The binder, a nanobody, covers a patch where a short helix, neighbouring loops and a run of strand meet. The patch mixes greasy side chains with acidic ones, and its strand offers exposed backbone for hydrogen bonding. The target is a UBP-type domain-containing protein from bacteria. All structures and binding outcomes on this page are computed; none has been measured.

Target sequence: MAQECAHLDQIRITDTDKHVCEDCVKTGSSWVHLRLCLSCGHVGCCDSSPNRHASKHFITSGHPLVRSIEAGESWVWCYVDRVVAGELAE

Starting nanobody: QVQLQESGGGLVQAGGSLRLSCAASGRTDSIYSMGWFRKAPGKEREFVAAILLNYNFVYYADSVKGRFAFSRDNAKNTVYLQMNSLKPEDTAVYYCVASSYDSISRIIRGEPDYWGQGTQVTVSS

Modelled complex:
């Protein structure tokens, strides 16, 4: 059985020209990898980063889907369903 | 009002590749998602993959993930399914499907608005 995420209708943006964690730059903090919120375009740092801003954005906004914007990665993660929800086609 | 025409099917040896195409015509401005189903003899129709066209977002069935790749031609309302590392169990009639619903969930649940006529894929060992 395919594992369907229930939140795929909340996708509104899938690409960005931003290359920084938006919240980290406000405090001069560092990040490891970046995630793009697929509902509003927020770019935040991953859970391996000290501040975990992408997860914090999910908590405050309720927006369930992020994608990796690291080179060579196309996966989409759903925080609510806790699954890889799909990927971006080339 | 929407017609879907598949092509690219055929006979291939196990381990080989095929590329299926699906061209949409008619009132294509209302199509938001497209996908593929397959029907093998003695089996139920099986979801293969679907794309949300405006966002290039794709969802694959577990049985084809990593072997099949979905793409589209931006200019022609045409989608493609690149099928690599083919196995005899991939033998089926492949149907292009489409939906006017702004989500791929209808396709994933087997409820698309439009079905093509199908193209035969046969993978021999």
């Amino acid at each position: 059985m395919a594992q369907e995420c229930a939140h795929l209708d909340q996708i509104r943006i899938t690409d960005t020209d931003k290359h920084v964690c938006e919240d980290c730059v406000k405090t001069g903090s560092s990040w490891v990898h970046l995630r793009l919120c697929l509902s509003c375009g927020h770019v935040g740092c991953c859970d391996s980063s000290p501040n975990r801003h992408a997860s914090k954005h999910f908590i405050t906004s309720g927006h369930p889907l992020v994608r990796s914007i690291e080179a060579g990665e196309s996966w989409v993660w759903c925080y609510v369903d806790r699954v890889v929800a799909g990927e971006l086609a080339e | 009002q929407v017609q879907l025409q598949e092509s690219g099917g055929g006979l291939v040896q196990a381990g080989g590749s095929l590329r299926l195409s699906c061209a949409a015509s008619g009132r294509t401005d209302s199509i938001y998602s497209m996908g593929w189903f397959r029907k093998a003899p003695g089996k139920e129709r099986e979801f293969v993959a679907a794309i949300l066209l405006n966002y290039n977002f794709v969802y694959y069935a577990d049985s084809v993930k990593g072997r099949f790749a979905f793409s589209r031609d931006n200019a022609k309302n045409t989608v493609y399914l690149q099928m690599n590392s083919l196995k005899p169990e991939d033998t089926a009639v492949y149907y292009c499907v489409a939906s006017s619903y702004d989500s791929i969930s209808r396709i994933i649940r087997g409820e698309p608005d439009y079905w093509g006529q199908g193209t035969q894929v046969t993978v021999s060992s």

Numbering is sequential along each chain. In the starting model, CDR2 does most of the work. Binder Tyr55 sits against target Ile11, Arg12 and Thr14, Phe57 fills a greasy pocket, and Asn56 and Val58 pair backbone to backbone with target Ala89 and Glu87. From CDR3, Ile104 meets target Leu8 and Ile108 meets target Glu4. Each mutant below is built on the reference, meaning the best design so far.

## Mutant 1: positions 57 and 105

The substitutions are phenylalanine 57 to tyrosine in CDR2 and serine 105 to glycine in CDR3. Phe57 packs against target Leu8, Ile11, Val76, Ala85 and Gly86; Ser105 only grazes target Glu4. Introducing the pair is predicted to lower binding to the target greatly, and the reference stays. The model finds no reliable placement for the mutant. A likely factor is the polar hydroxyl that tyrosine brings to a greasy pocket, though the two changes are not separated.

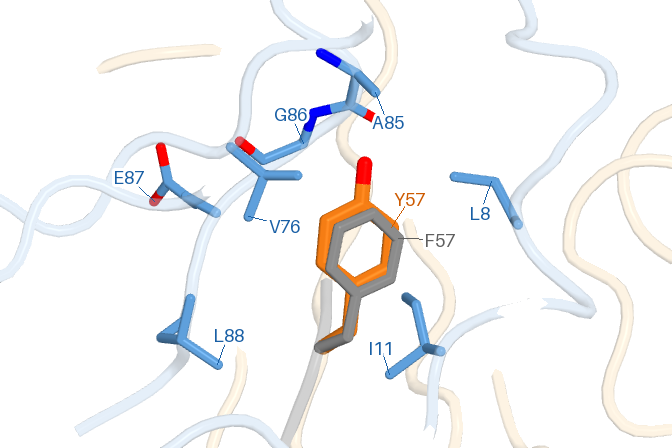
Phenylalanine 57 to tyrosine, laid onto the earlier design's pose, near target Leu8, Ile11, Val76 and Ala85; the old side chain is gray, the new one orange and the target blue. Only one of the repeated predictions is pictured each time, with dashes for its possible hydrogen bonds; the text counts only contacts that most of the models share.

## Mutant 2: positions 55 and 104

Here tyrosine 55 becomes asparagine and isoleucine 104 becomes methionine. Tyr55 packs on target Ile11, Arg12 and Thr14, with a backbone hydrogen bond to Thr14; Ile104 packs on target Leu8. What this pair produces, where the target is concerned, is much weaker predicted binding, so the reference is kept. No dependable interface is modelled. Asparagine is smaller and more polar than tyrosine, which probably costs packing, but the methionine may contribute.

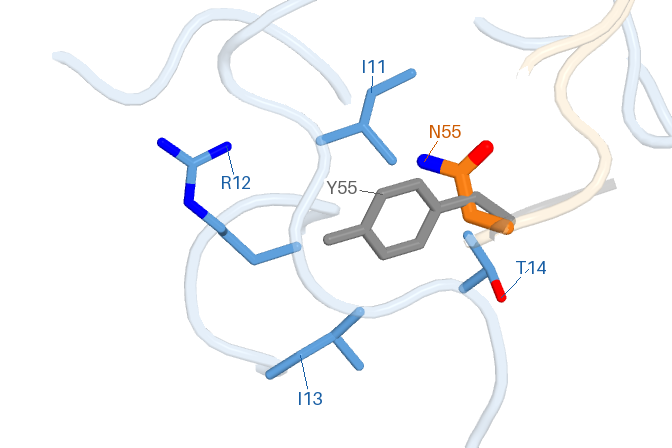
Tyrosine 55 to asparagine beside target Ile11, Arg12, Ile13 and Thr14.

## Mutant 3: positions 55, 56 and 105

Three substitutions come together: tyrosine 55 to isoleucine, asparagine 56 to methionine and serine 105 to lysine. Tyr55 has the contacts just described. Asn56 pairs with target Ala89 through its backbone, and its side chain also bonds to that residue's backbone. Ser105 lies at the edge of target Glu4. The mutant will presumably show far weaker predicted binding than the reference, which stands. Its pose is unreliable. Methionine cannot replace asparagine's side-chain hydrogen bond, a plausible part of the loss.

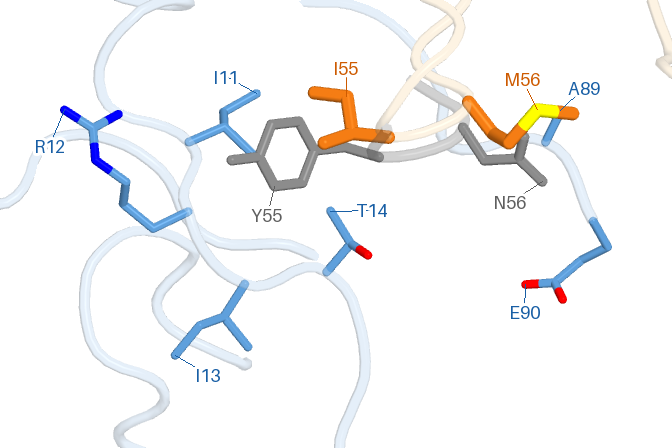
Tyrosine 55 to isoleucine and asparagine 56 to methionine, with target Ile11, Arg12, Thr14 and Ala89.

## Mutant 4: position 58

A single substitution, valine 58 to phenylalanine. Val58 pairs with target Glu87 backbone to backbone and rests its small side chain on target Ala89. Logged outcome: binder likely much looser than the reference, which is retained. The model gives no trustworthy docking to inspect. Since this change stands alone, the predicted loss belongs to it, and the likeliest reason is that a bulky ring does not fit where valine did.

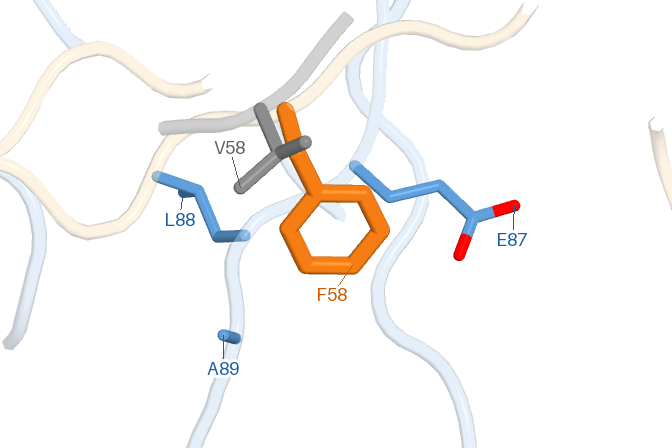
Valine 58 to phenylalanine near target Glu87, Leu88 and Ala89.

## Mutant 5: positions 55, 57 and 59

The substitutions are tyrosine 55 to glutamine, phenylalanine 57 to tryptophan and tyrosine 59 to phenylalanine. Tyr55 and Phe57 hold their starting contacts; Tyr59 packs on target Ala2 and Gln3, and its side chain bonds to the backbone of Gln3. Predicted affinity following the triple change turns out much lower, and the reference does not move. The binding mode is left unresolved. Tryptophan may be too large for the pocket, and phenylalanine 59 lacks the hydroxyl needed for the old hydrogen bond; the blame cannot be divided.

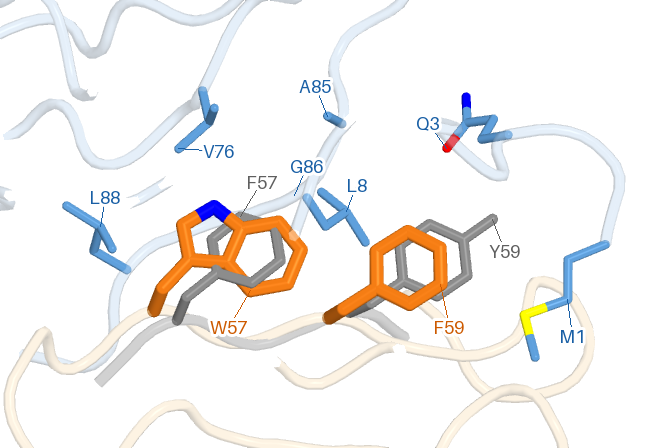
Phenylalanine 57 to tryptophan and tyrosine 59 to phenylalanine, with target Gln3, Leu8, Val76 and Ala85.

## Mutant 6: positions 51 and 55

Isoleucine 51 becomes valine and tyrosine 55 becomes phenylalanine. Ile51 makes only marginal contact with target Ala89, while Tyr55 covers target Ile11, Arg12 and Thr14. Introducing both is predicted to lower binding, plainly but less drastically than the mutants above. The reference remains. No firm pose emerges, and the contacts do not explain the result: Tyr55's recorded hydrogen bond comes from its backbone, not from the hydroxyl that is removed.

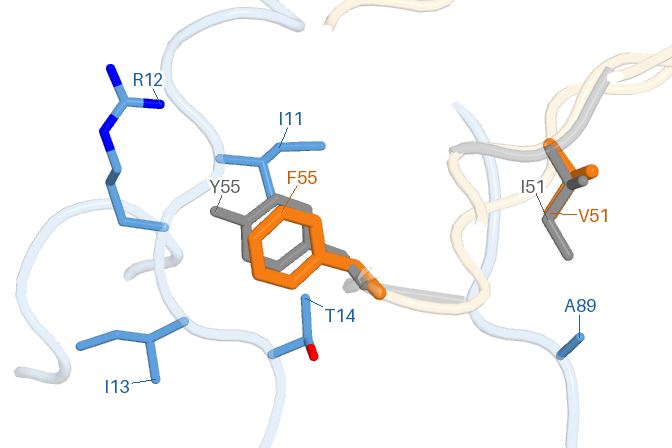
Tyrosine 55 to phenylalanine and isoleucine 51 to valine, with target Ile11, Arg12, Thr14 and Ala89.

## Mutant 7: positions 56 and 57

This mutant joins asparagine 56 to leucine with phenylalanine 57 to tyrosine. Asn56 holds target Ala89 through backbone and side chain; Phe57 occupies the pocket around target Leu8, Ile11 and Val76. What the pair produces, where the target is concerned, is much weaker predicted binding, and the reference carries on. The model cannot place the mutant with confidence. Leucine gives up a polar contact while tyrosine adds a polar group among greasy neighbours, so either may matter.

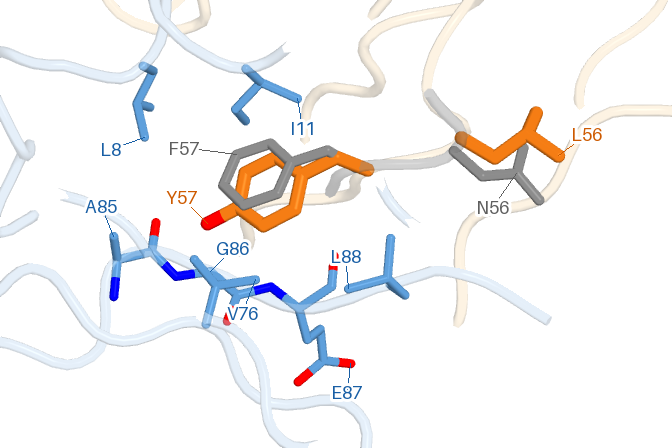
Phenylalanine 57 to tyrosine and asparagine 56 to leucine, laid onto the earlier design's pose, near target Leu8, Ile11, Val76 and Leu88.

## Mutant 8: positions 29, 106 and 107

The substitutions are aspartate 29 to serine in CDR1, and arginine 106 to glycine and isoleucine 107 to valine in CDR3. None of the three old residues has a lasting contact with the target. The mutant will presumably show far weaker predicted binding than the reference, which is unchanged. The modelled interface is uncertain, and the contacts offer no explanation. Glycine's flexibility might disturb the CDR3 loop, but that is only a possibility.

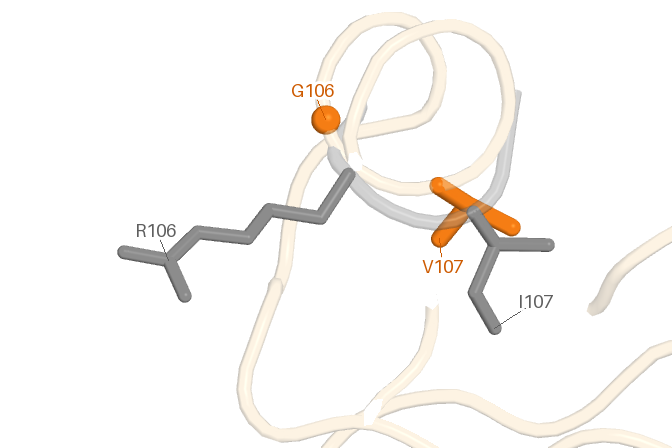
Arginine 106 to glycine and isoleucine 107 to valine, laid onto the earlier design's pose, with no target residue close enough to be drawn.

## Mutant 9: positions 55 and 104

Tyrosine 55 changes to phenylalanine and isoleucine 104 to tyrosine. Tyr55 packs on target Ile11, Arg12 and Thr14; Ile104 packs on target Leu8. Logged outcome: binder likely much looser than the reference, which holds its place. No clear docking is obtained. Tyrosine is larger and more polar than isoleucine, perhaps a poor match for Leu8, but the share of each change is unknown.

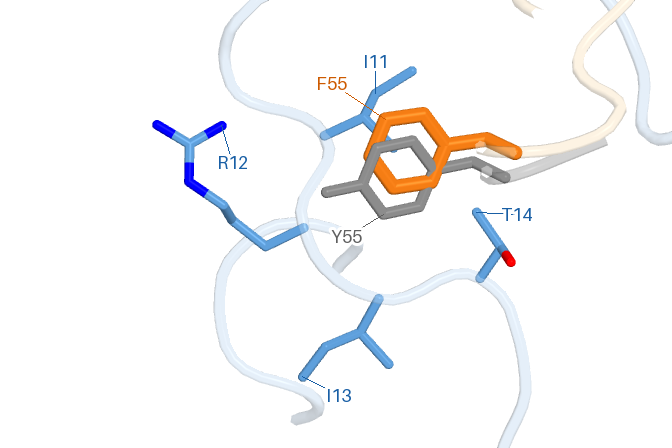
Tyrosine 55 to phenylalanine beside target Ile11, Arg12, Ile13 and Thr14.

## Mutant 10: position 57

One substitution, phenylalanine 57 to arginine, in the pocket formed by target Leu8, Ile11, Val76, Ala85 and Gly86. Predicted affinity turns out much lower, and the reference is kept. The model loses its grip on the pose. With nothing else altered, the predicted loss traces to this residue: a charged side chain is probably costly to bury among greasy ones.

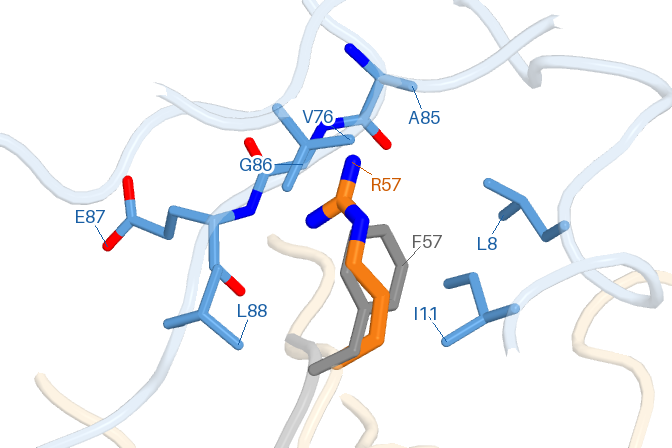
Phenylalanine 57 to arginine, laid onto the earlier design's pose, near target Leu8, Ile11, Val76 and Ala85.

## Mutant 11: positions 54, 105 and 108

The substitutions are asparagine 54 to lysine, serine 105 to arginine and isoleucine 108 to arginine. Asn54 has no steady contact, Ser105 skims target Glu4, and Ile108 packs on that same glutamate. Introducing the three is predicted to lower binding greatly; the reference stays. No settled interface appears. Positive charge near Glu4 might look attractive, so the contacts do not account for the result, though losing greasy Ile108 may play a part.

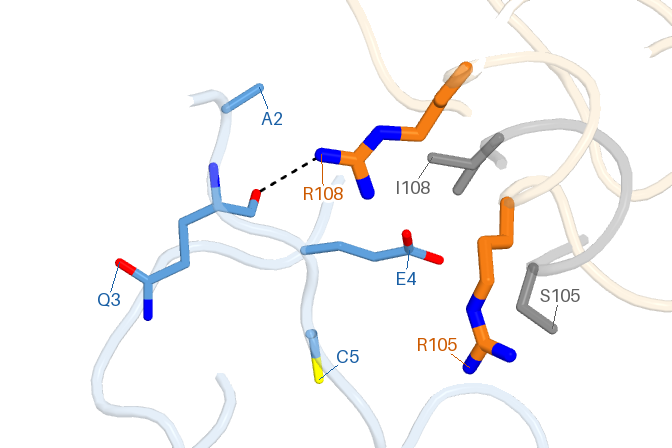
Isoleucine 108 to arginine and serine 105 to arginine, with target Ala2, Gln3, Glu4 and Cys5.

## Mutant 12: position 55

A lone substitution, tyrosine 55 to leucine. Tyr55 packs on target Ile11, Arg12 and Thr14, with its backbone bonded to Thr14. What the change produces, where the target is concerned, is much tighter predicted binding, and leucine 55 enters the reference. Leu55 still packs on Ile11 and Arg12 and keeps the backbone bond. Elsewhere, binder Tyr59 now packs on target Leu8, and Ser103 and the backbone of Ile104 bond to target Asp9. A compact greasy side chain probably suits Ile11 while letting the rest of the interface settle.

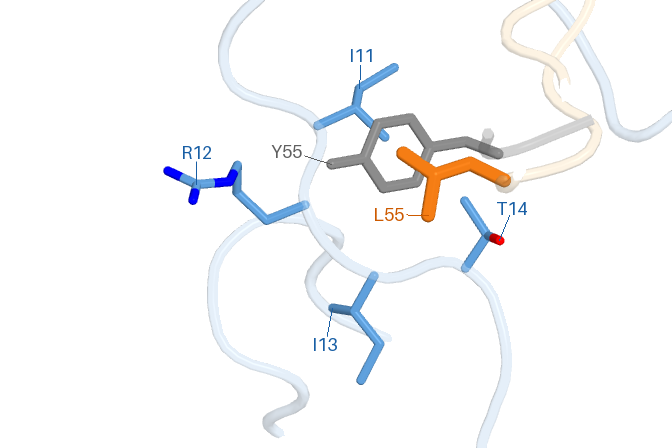
Tyrosine 55 to leucine beside target Ile11, Arg12, Ile13 and Thr14.

## Mutant 13: positions 51, 57 and 103

On the leucine 55 reference, isoleucine 51 becomes leucine, phenylalanine 57 becomes tyrosine and serine 103 becomes isoleucine. Ile51 lies at the margin of target Ala89, Phe57 fills its pocket, and Ser103 hydrogen-bonds to target Asp9. The mutant will presumably show far weaker predicted binding than the reference, which is unaltered. Its placement is not credible enough to read. Isoleucine cannot make the serine's hydrogen bond, one likely cost among three changes.

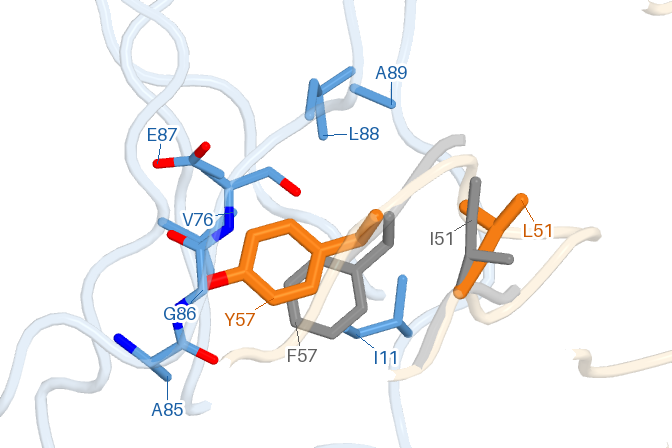
Phenylalanine 57 to tyrosine and isoleucine 51 to leucine, laid onto the earlier design's pose, near target Ile11, Val76, Ala85 and Ala89.

## Mutant 14: positions 56 and 58

Asparagine 56 becomes arginine and valine 58 becomes isoleucine. Asn56 bonds to target Ala89 through backbone and side chain; Val58 pairs with target Glu87 and packs on Ala89. Logged outcome: binder likely tighter than the reference, so both changes are carried forward. Arg56 keeps the Ala89 bonds, packs on target Leu88 and forms a salt bridge with target Asp15, despite lying near like-charged Arg67. Ile58 preserves valine's contacts. The new charge pairing is the likely source of the predicted gain, though the changes are not tested apart.

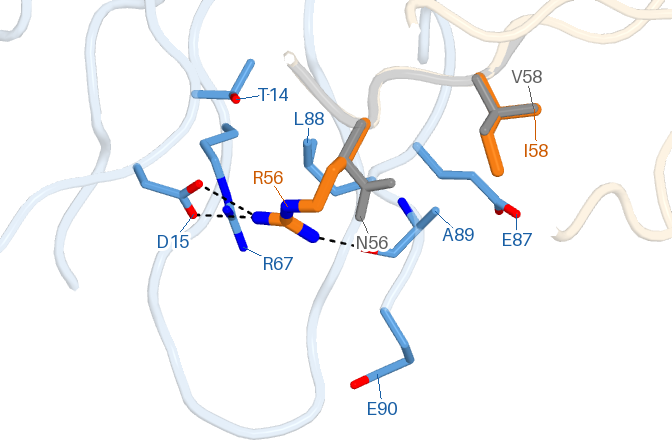
Asparagine 56 to arginine and valine 58 to isoleucine, with target Asp15, Arg67, Glu87 and Ala89.

## Mutant 15: position 55

The substitution is leucine 55 to phenylalanine. In the current reference, Leu55 packs on target Ile11, Arg12, Ile13 and Thr14, with a backbone hydrogen bond to Thr14. Predicted affinity turns out much lower, and leucine is kept. Phe55 nevertheless repeats every one of those contacts. The differences lie elsewhere: Tyr59 loses its packing on target Leu8 and its bond to the backbone of Glu4. The larger ring may disturb its surroundings, but the local contacts do not explain so large a predicted drop.

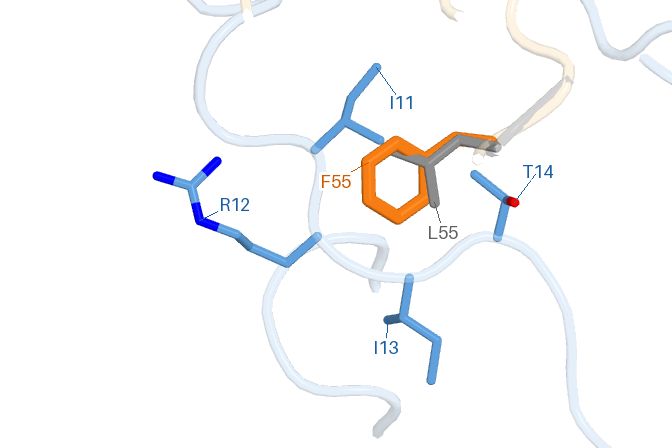
Leucine 55 to phenylalanine beside target Ile11, Arg12, Ile13 and Thr14.

## Mutant 16: position 56

Arginine 56 is replaced by isoleucine. Arg56 holds the salt bridge with target Asp15, packs on Leu88 and bonds to Ala89. Introducing isoleucine is predicted to lower binding greatly, and arginine stays in the reference. The model no longer commits to a pose. The simplest inference is that an uncharged, greasy side chain cannot replace the salt bridge or the side-chain hydrogen bond.

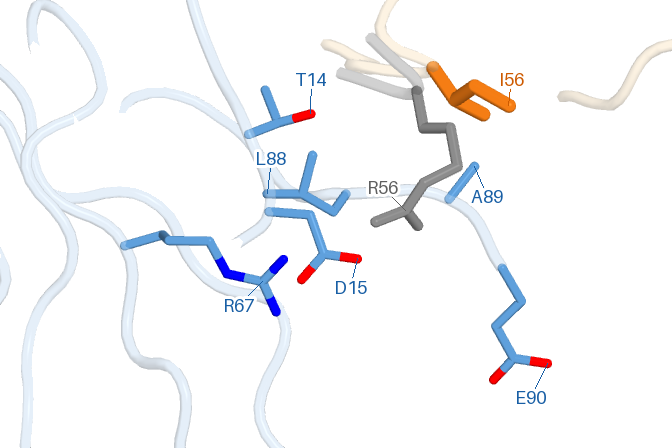
Arginine 56 to isoleucine near target Asp15, Arg67, Leu88 and Ala89.

## Mutant 17: positions 59, 100 and 105

The substitutions are tyrosine 59 to threonine, serine 100 to threonine and serine 105 to histidine. Tyr59 packs on target Gln3, Leu8 and Ala85 and bonds to the backbone of Glu4. Ser100 has no steady contact; Ser105 bonds to Gln3 and Asp9. What the trio produces, where the target is concerned, is tighter predicted binding, and all three changes join the reference. Thr59 keeps Leu8 and bonds to the backbone of Ala85. His105 packs on target Ala6, Leu8 and Asp9 and bonds to the backbone of Leu8, while Thr100 still touches nothing steadily. The broader histidine contact is a plausible source of the predicted gain, but no single change can be credited.

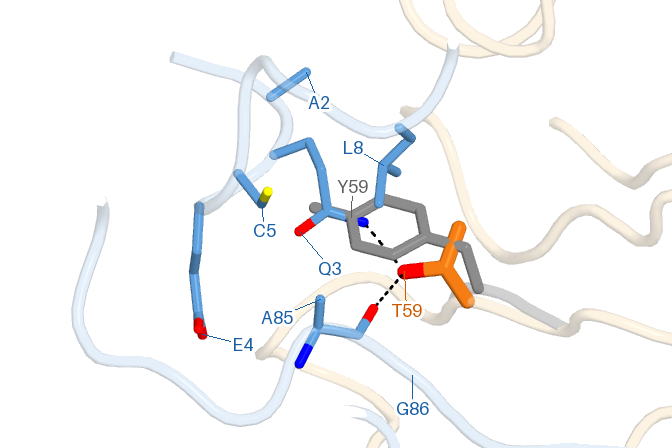
Tyrosine 59 to threonine, with target Gln3, Glu4, Leu8 and Ala85.

## The best design

The last mutant is the overall best, with predicted binding far stronger than the start. It carries leucine 55, arginine 56, isoleucine 58, threonine 59, threonine 100 and histidine 105.

Final nanobody: QVQLQESGGGLVQAGGSLRLSCAASGRTDSIYSMGWFRKAPGKEREFVAAILLNLRFITYADSVKGRFAFSRDNAKNTVYLQMNSLKPEDTAVYYCVASTYDSIHRIIRGEPDYWGQGTQVTVSS

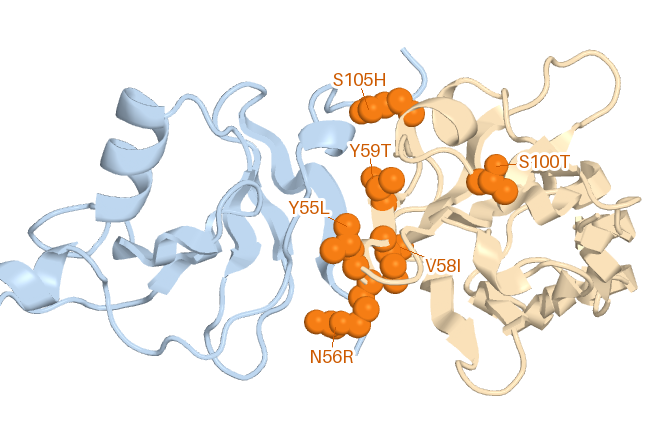
The whole final complex, with the target pale blue, the binder pale orange and the side chains that differ from the start as orange spheres.

## What this target wants from a binder

The predictions favor a CDR2 that carries most of the interface. Position 55 wants leucine against target Ile11 and Arg12: it is predicted to beat both tyrosine and phenylalanine in single swaps. Isoleucine, asparagine and glutamine fare badly there only alongside other changes, so their verdict is less certain.

Position 56 favors arginine, which can reach target Asp15; isoleucine is clearly predicted to lose when swapped in alone, and methionine and leucine fare badly in combinations. Position 57 is best left as phenylalanine in its greasy pocket. Arginine is clearly disfavored, while tyrosine and tryptophan have been tried only in company, with poor predictions each time. Position 58 suits a modest aliphatic side chain, valine or isoleucine, and not phenylalanine.

At position 59, threonine is compatible with the best prediction, but its own effect is unknown. In CDR3, the modelled contacts favor serine 103 bonding to target Asp9, isoleucine 104 on Leu8, and histidine 105 across Ala6, Leu8 and Asp9. Isoleucine 108 offers greasy contact near the target's start. Adding positive charge at 105 and 108 merely because Glu4 is nearby is not supported, although those changes were never tested singly. Residues without direct contacts also deserve caution, as the combined changes at 29, 106 and 107 suggest.